# Shaping a minibinder against a DUF4143 protein

The target is a DUF4143 domain-containing protein from Cytomitobacter, and the sequence used here may be just one of its domains. The binding site is a largely hydrophobic stretch of helix, bordered by loops and strands.

Target sequence: MLNSYHKGMFYELLSILILSIRGHRILKWRCKTPVGEIDIISKKGKHIFINEVKYRKNIEDAYHFINPKYQNRLEKTYYWWLYNNSKFESLEPQFKYIFWHKMFRMKYI

Starting minibinder, 83 residues: SKAEKKRLAEEIIEQLEIMAELGQEFDDLEEEFEEDMEEAEAEGDEELQAELEAEFRKGSMERFEEGRKAAMRGNKAAIKLHQ

The two are predicted to dock like this:
């Protein structure tokens, strides 16, 4: 089934709003680098968060994005970005997933 | 001030409600599109299939733009509330 381009971006925007409500400062949305992409980079306190957003009707489909190969690509992408944004080097990174379910439900893992 | 913080919280809630309604509208559009497309595919109507795809893309884009505006308003209010 083809996922709507606008629906995916809509849930990214909703995630940005939720993160802002939780006190995050949004540093980058849809961060594209030669080695990969990150949906949302944000910071709060002494942490920088690498947030990936997914909308899935079935939670088991979300597990495909929690694997070593995908995580390795996210890490490479973040460190490429960090090299070009070194003022954030002192922040402790955390890799997080925002999963949206049917009926407008969210989990932040 | 206490009154200003209350106003900002109410603004955030309003924008969240708008986005929740838009999220439901996305689900409804997708369901309608899938049902109509299944019928068009069963009949081999390629012209109707293309029309359904264009209509779905337009409806999705319109709701995305409304969501973007709501998210912008909510984000501004959230930033001010945390100051």
């Amino acid at each position: 089934m083809l996922n709507s381009y606008h629906k995916g971006m809509f849930y990214e925007l909703l995630s940005i709003l939720i993160l802002s409500i939780r006190g995050h400062r949004i540093l980058k949305w849809r961060c594209k680098t030669p080695v990969g992409e990150i949906d949302i980079i944000s910071k709060k306190g002494k942490h920088i968060f690498i947030n990936e957003v997914k909308y899935r009707k079935n939670i088991e489909d979300a597990y495909h994005f929690i694997n070593p190969k995908y995580q390795n690509r996210l890490e490479k992408t973040y460190y490429w970005w960090l090299y070009n944004n070194s003022k954030f080097e002192s922040l402790e990174p955390q890799f997080k997933y925002i999963f949206w379910h049917k009926m407008f439900r969210m989990k932040y893992i | 001030s206490k009154a200003e913080k209350k106003r900002l919280a109410e603004e955030i809630i309003e924008q969240l409600e708008i986005m929740a309604e838009l999220g439901q509208e996305f689900d409804d559009l997708e369901e309608e599109f899938e049902e109509d497309m299944e019928e068009a595919e069963a009949e081999g109507d390629e012209e109707l299939q293309a029309e359904l795809e264009a209509e779905f893309r337009k409806g999705s884009m319109e709701r995305f733009e409304e969501g973007r505006k709501a998210a912008m308003r909510g984000n501004k209010a959230a930033i001010k509330l945390h100051q």

The site runs from the target's H6 and K7, past F10, L13 and L17, to S20 and I21, with F104 alongside. The binder lays two helices across it. Every structure here, and every gain, loss or tie, is a computational estimate and has not been measured.

Each mutant is compared with the parent sequence, meaning the best design up to that point. Substitutions always refer to the binder.

## Helix 2 around the target's L13

What is the likely effect of A71I? Binding is predicted to fall, so the parent sequence stays. In helix 2, A71 rests against the target's L13. Isoleucine keeps that contact and also reaches the target's L17, but the binder's M19 loses its hold on L13. The branched side chain may crowd a spot that alanine already fills, so that a new contact comes at the price of an old one.

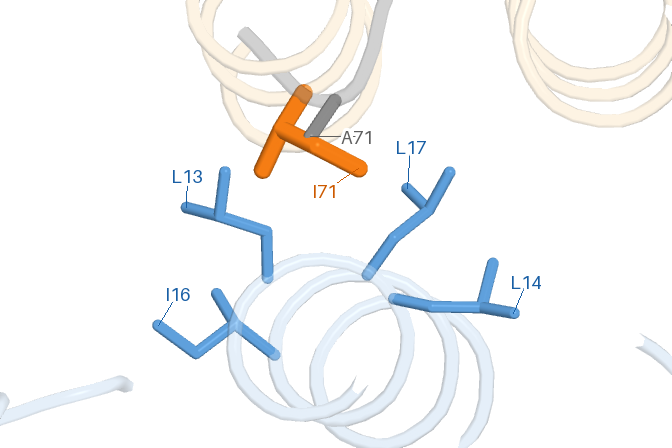
A71I beside the target's L13 and L17, with the old side chain in gray, the new one in orange and target residues in blue. Each close-up shows one of several predicted models, with close polar atoms joined by dashes; the text counts only contacts that most of the models share.

Is G67W worth making? Probably not, as a large loss in binding is predicted. G67, in helix 2, only grazes the target's F10, and the tryptophan mutant has no reliable pose. Glycine has no side chain, so it lets helices approach closely, and there is probably no room here for a double ring.

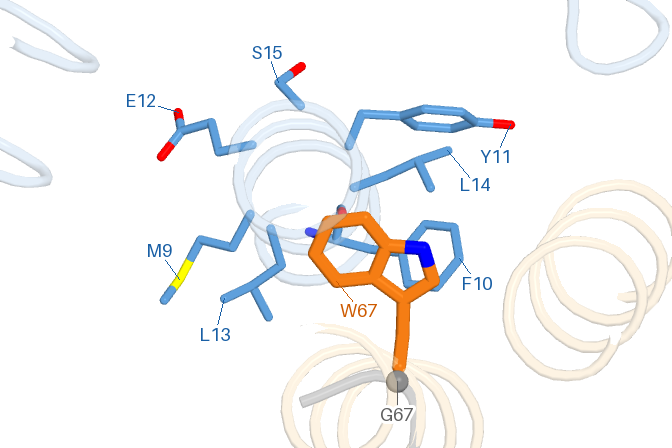
G67W laid onto the parent's pose, near the target's F10, L13 and L14.

True or false: should the R68F mutant and the parent sequence bind about equally? False, the mutant is predicted to bind better. R68, in helix 2, lies against the target's L13. Phenylalanine keeps that contact and adds the target's W29. An uncharged aromatic ring plausibly suits these hydrophobic neighbors better than arginine does. R68F joins the parent sequence.

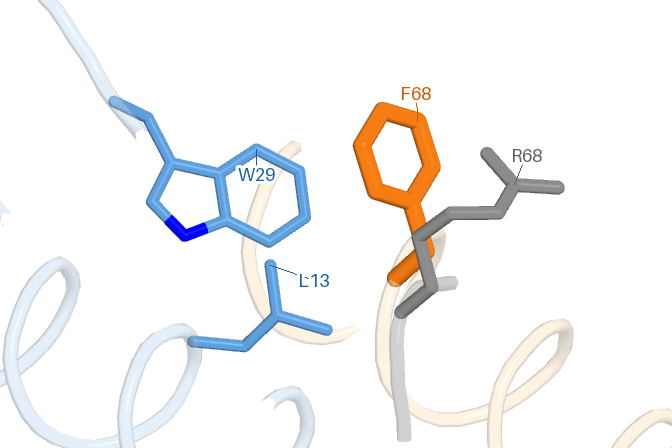
R68F with the target's L13 and W29.

## Both helices along the target's helical face

Is binding preserved, improved or reduced by D27Y together with F64I? It is sharply reduced in the prediction, and neither is kept. In helix 1, D27 forms a salt bridge with the target's K7; tyrosine trades this for a hydrogen bond to the target's Y11 and contact with its M103. In helix 2, F64 covers the target's H6, M9, F10 and L13, whereas isoleucine no longer reaches L13. The binder's A78 also leaves the target's I21. Either the lost charge pair or the lost ring could be responsible.

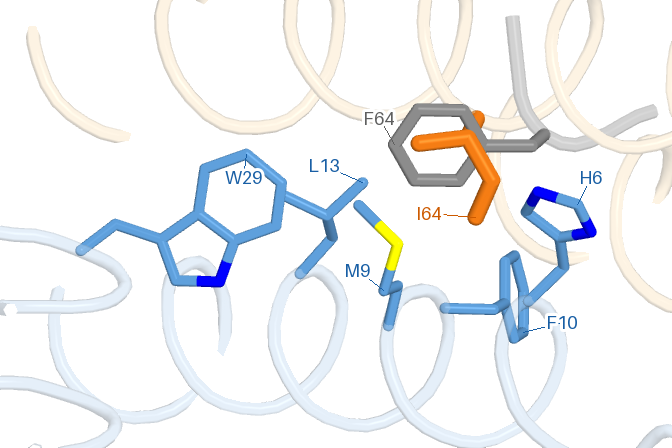
F64I with the target's H6, M9, F10 and L13.

What is L16E likely to do? It is expected to weaken binding greatly. L16, in helix 1, nestles against the target's L17, I21 and F104, and with glutamate there the complex cannot be modelled with confidence. The likely reason is the cost of pulling a charge out of water and burying it among nonpolar side chains.

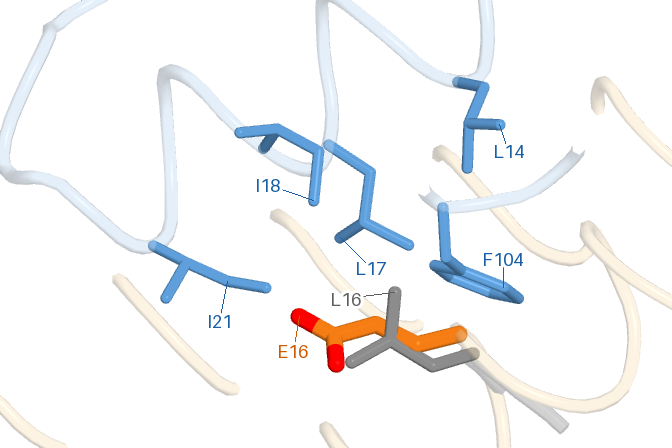
L16E laid onto the parent's pose, among the target's L17, I21 and F104.

Are G23A and N75I worth making together? Probably yes, since a gain in binding is predicted. In helix 1, G23 hardly meets the target's F10 and M103, while alanine settles against its F10 and F104. In helix 2, N75 gives up a hydrogen bond to the target's S20, and isoleucine instead contacts the target's I16 and L17. The binder's M19 loses contact with the target's L13.

Both substitutions add hydrophobic packing, and alanine also favors a helix more than glycine does, but their contributions cannot be separated. The parent sequence now carries G23A, R68F and N75I.

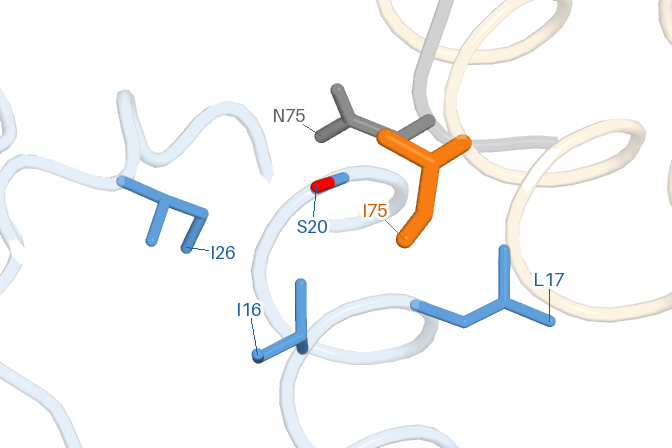
N75I with the target's I16, L17 and S20.

Would it be true to say that F26Q leaves binding about the same? No, the mutant is predicted to bind far worse. F26, in helix 1, lies across the target's H6, K7 and F10. With glutamine, the binder adopts a different pose, in which this residue meets the target's M103. The shift suggests that the ring helps seat the binder in a way that a flexible polar side chain cannot.

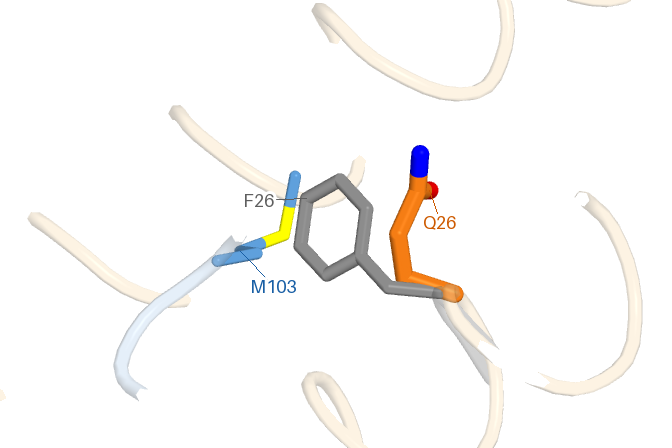
F26Q near the target's M103, with the old binder laid onto the new pose.

Does A23L with F64A preserve, improve or reduce binding? Predicted binding drops steeply, and the pair is discarded. Leucine at 23 keeps the target's F10 but exchanges its F104 for Y11 and L14. Alanine at 64 retains only the target's H6, giving up M9, F10 and L13.

Elsewhere, the binder's I12, L16 and M19 gain contacts, while its S60 and M61 leave the target's H6 and its I75 leaves the target's L17. Adding bulk to one helix and removing it from the other may tilt the binder, though neither substitution can be blamed alone.

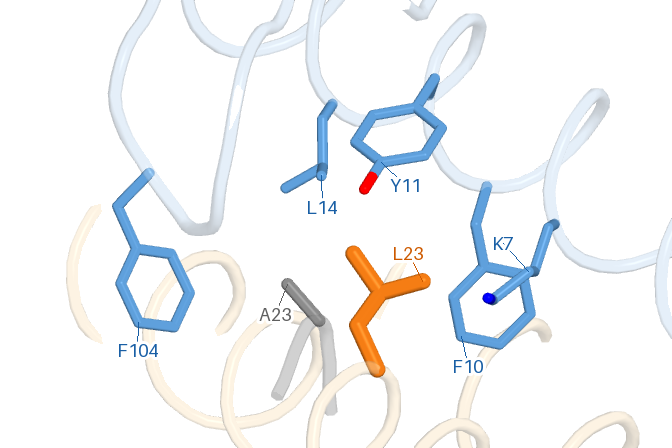
A23L with the target's F10, Y11, L14 and F104.

What effect should we expect from G67Y? A large loss in binding is the likely result. Tyrosine replaces the glycine that skims the target's F10, and no dependable pose emerges. Tryptophan fares the same way, which supports the idea that this part of helix 2 has no space for an aromatic ring.

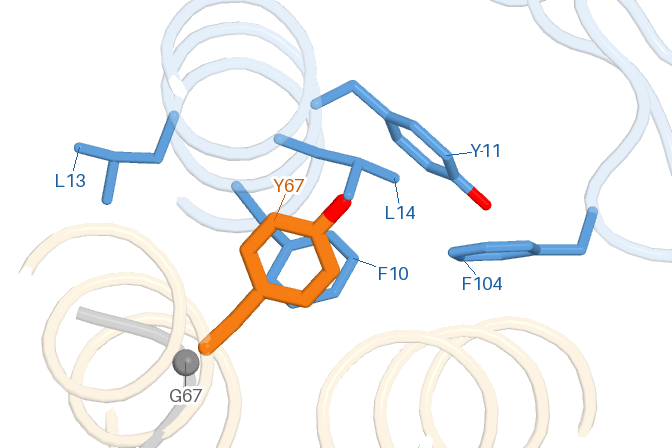
G67Y laid onto the parent's pose, near the target's F10, L13 and L14.

Is it worth combining E30Y and G74L? Probably not, because binding is predicted to fall a long way. E30, in helix 1, forms a salt bridge with the target's K7, and G74, in helix 2, just brushes the target's L17. The mutant's placement is too uncertain to read contacts from. Tyrosine removes a negative charge and leucine may overfill a narrow gap, and either could account for the result.

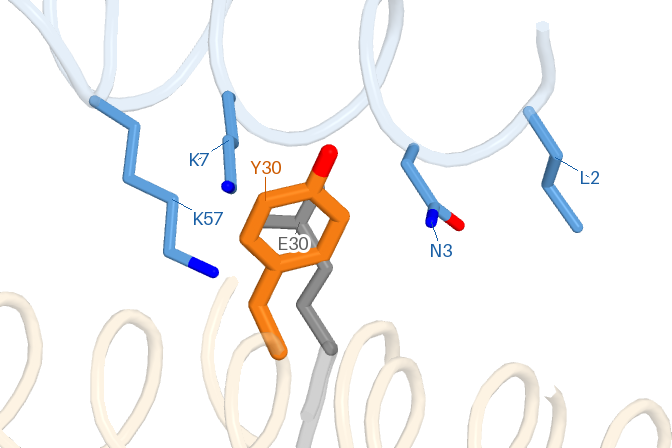
E30Y near the target's N3, K7 and K57.

True or false: should the A23P mutant bind about as well as the parent sequence? False, its computed binding is much weaker. Proline keeps the target's F10 but touches its M103 in place of F104. The binder's F26 slips from the target's F10 and picks up N3, E30 loses its salt bridge, and S60 leaves the target's H6, although the binder's M19 regains the target's L13. Proline lacks the backbone NH that a helix needs for hydrogen bonding, so it probably distorts helix 1 and displaces the residues that follow.

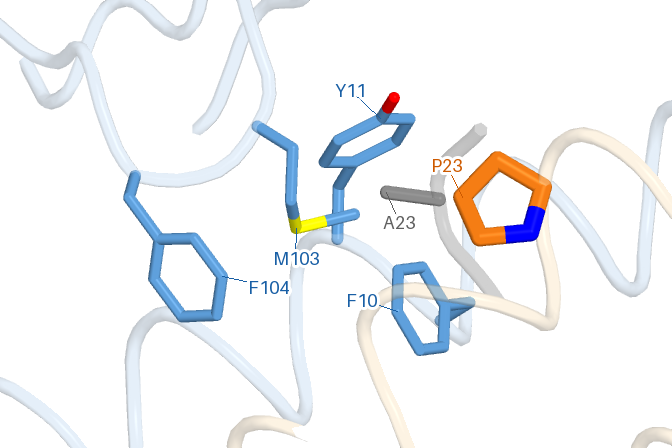
A23P with the target's F10, M103 and F104.

## The rim of the interface

Is binding preserved, improved or reduced after I12V? It is predicted to be preserved. Like isoleucine, valine at this helix 1 position touches the target's I21, though the binder's A71 loses contact with the target's L13. A slightly shorter hydrophobic side chain seems to suffice. With no clear gain, the parent sequence keeps I12.

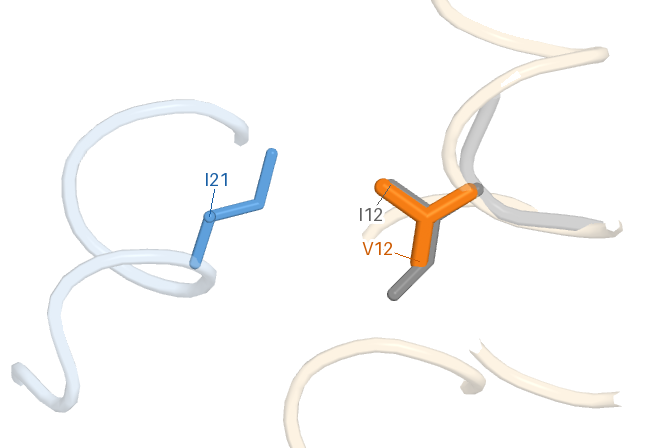
I12V against the target's I21.

What is the likely effect of R57K? The prediction is a large loss in binding. R57, in helix 2, makes only glancing contact with the target's H6, yet the lysine mutant cannot be placed with confidence. Both side chains are positively charged, and the contacts do not explain the result.

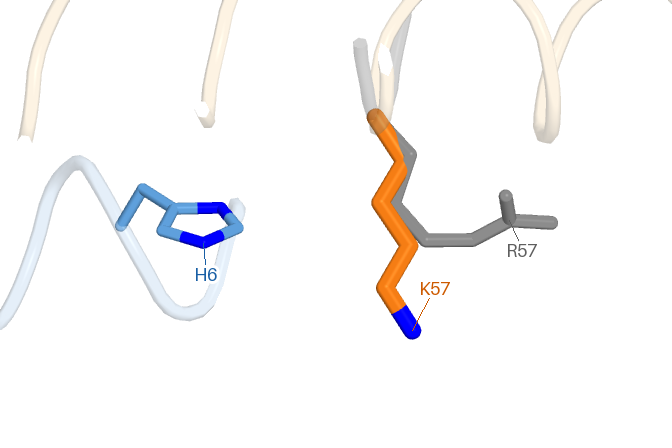
R57K laid onto the parent's pose, near the target's H6.

Is A20S worth making? Not for binding, as no real change is expected, and the parent sequence keeps its alanine. Both residues at this helix 1 position lie against the target's F104. Serine is nearly as small as alanine, and its hydroxyl appears to be accommodated without adding anything useful.

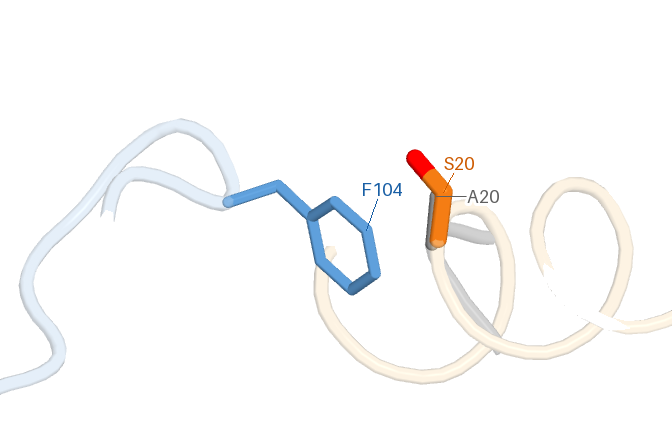
A20S against the target's F104.

Is it true that the H82Y mutant and the parent sequence should bind about equally? No, the mutant is predicted to be far weaker. Near the end of helix 2, H82 hydrogen bonds to the backbone of the target's S20 and I21 and rests on the target's G23. Tyrosine yields no trustworthy pose. It is longer and carries its polar group at the tip, so it probably cannot reproduce the hydrogen bonds of histidine's ring.

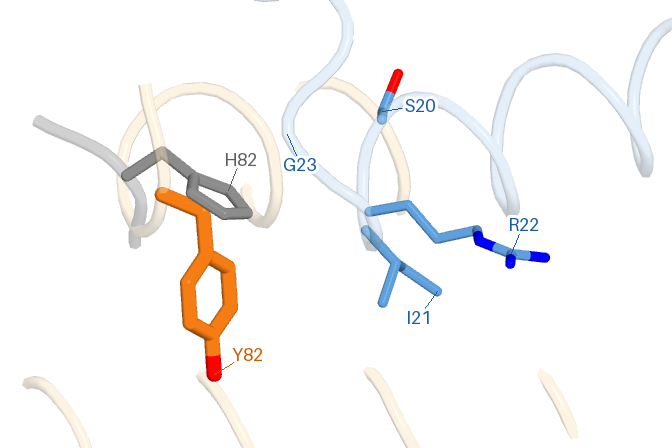
H82Y laid onto the parent's pose, near the target's S20, I21, R22 and G23.

## Around the target's H6, K7 and F10

Do F64R and A71V together preserve, improve or reduce binding? They greatly reduce it in the prediction, leaving no credible pose. Arginine puts a charge where phenylalanine covers the target's H6, M9, F10 and L13. Valine adds branching where alanine meets the target's L13, much as isoleucine does in A71I. Both are plausible liabilities, and this mutant cannot tell them apart.

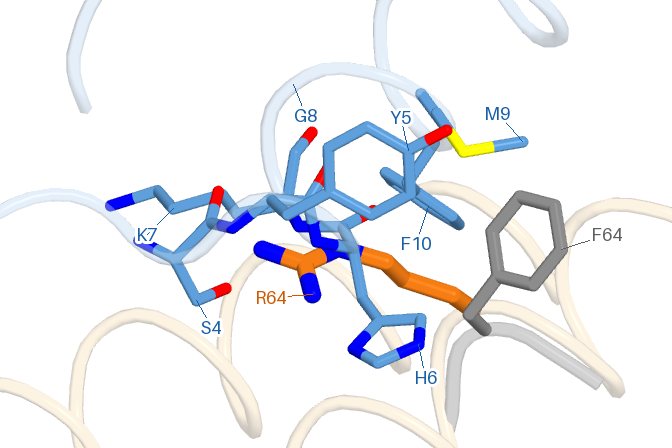
F64R laid onto the parent's pose, near the target's H6, M9 and F10.

What is E30N likely to do? Binding is expected to fall sharply, and the mutant has no well-defined pose. Asparagine is polar, but it is shorter than glutamate and uncharged, so it cannot form the salt bridge with the target's K7. Because E30N is made alone, it is better evidence than the earlier E30Y pair that glutamate matters here, probably through that charge pairing.

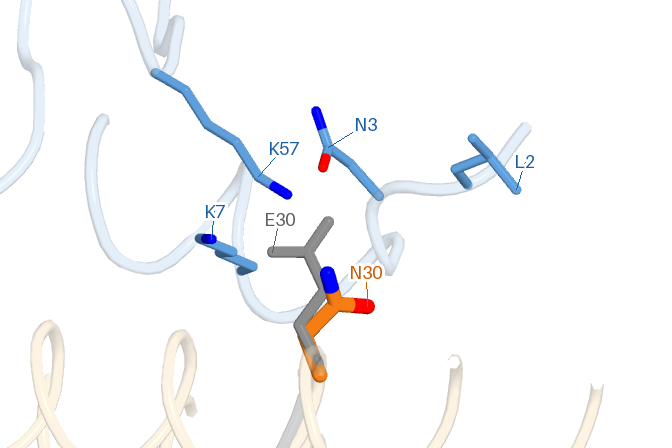
E30N laid onto the parent's pose, near the target's N3, K7 and K57.

Is A23I worth making alongside F26Q? Probably not, as a large fall in binding is predicted. Isoleucine at 23 keeps the target's F10 and exchanges its F104 for Y11 and M103. Glutamine at 26 abandons the target's H6, K7 and F10 and merely grazes its L2. The binder's L22, S60 and F64 lose contact with the target's F10, H6 and L13, respectively. F26Q is already costly in the prediction on its own, so we learn only that isoleucine does not rescue it.

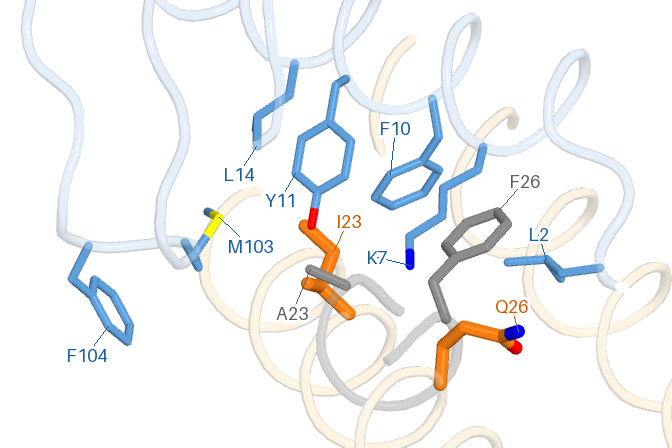
A23I and F26Q with the target's L2, K7, F10, Y11 and M103.

## What the target wants from a binder

The best design carries G23A, R68F and N75I. It is predicted to bind far better than the starting design, with a confidently modelled interface.

Final sequence: SKAEKKRLAEEIIEQLEIMAELAQEFDDLEEEFEEDMEEAEAEGDEELQAELEAEFRKGSMERFEEGFKAAMRGIKAAIKLHQ

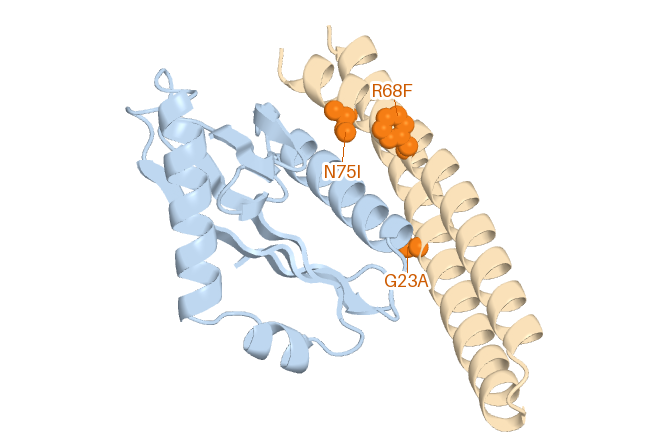
The final complex, with the target in pale blue, the binder in pale orange and the side chains that differ from the start as orange spheres.

The predictions favor hydrophobic cover along the target's helix. On the binder, that means leucine at 16 against the target's L17, and phenylalanines at 26 and 64 around the target's H6 and F10, though position 64 is only ever changed alongside another. They also favor phenylalanine at binder position 68, which in the final model touches the target's L13 but no longer W29. Alanine at 23 and isoleucine at 75 are favored as a pair.

Polar contacts hold the ends of the modelled interface. The binder's E30 and D27 pair with the target's K7, with the evidence clearer for E30, and D27 also hydrogen bonds to the target's Y55. At the other end, the binder's H82 bonds to the backbone of the target's S20 and I21. The binder's R57 is also favored over lysine, for reasons that remain unclear.

Where the helices sit close, the predictions favor small binder residues, with glycine at 67 and alanine at 71. Valine at 12 and serine at 20 are tolerated. The changes to avoid are a buried charge at 16, proline at 23, glutamine at 26, loss of the acid at 30, a large ring at 67, branched bulk at 71 and tyrosine at 82.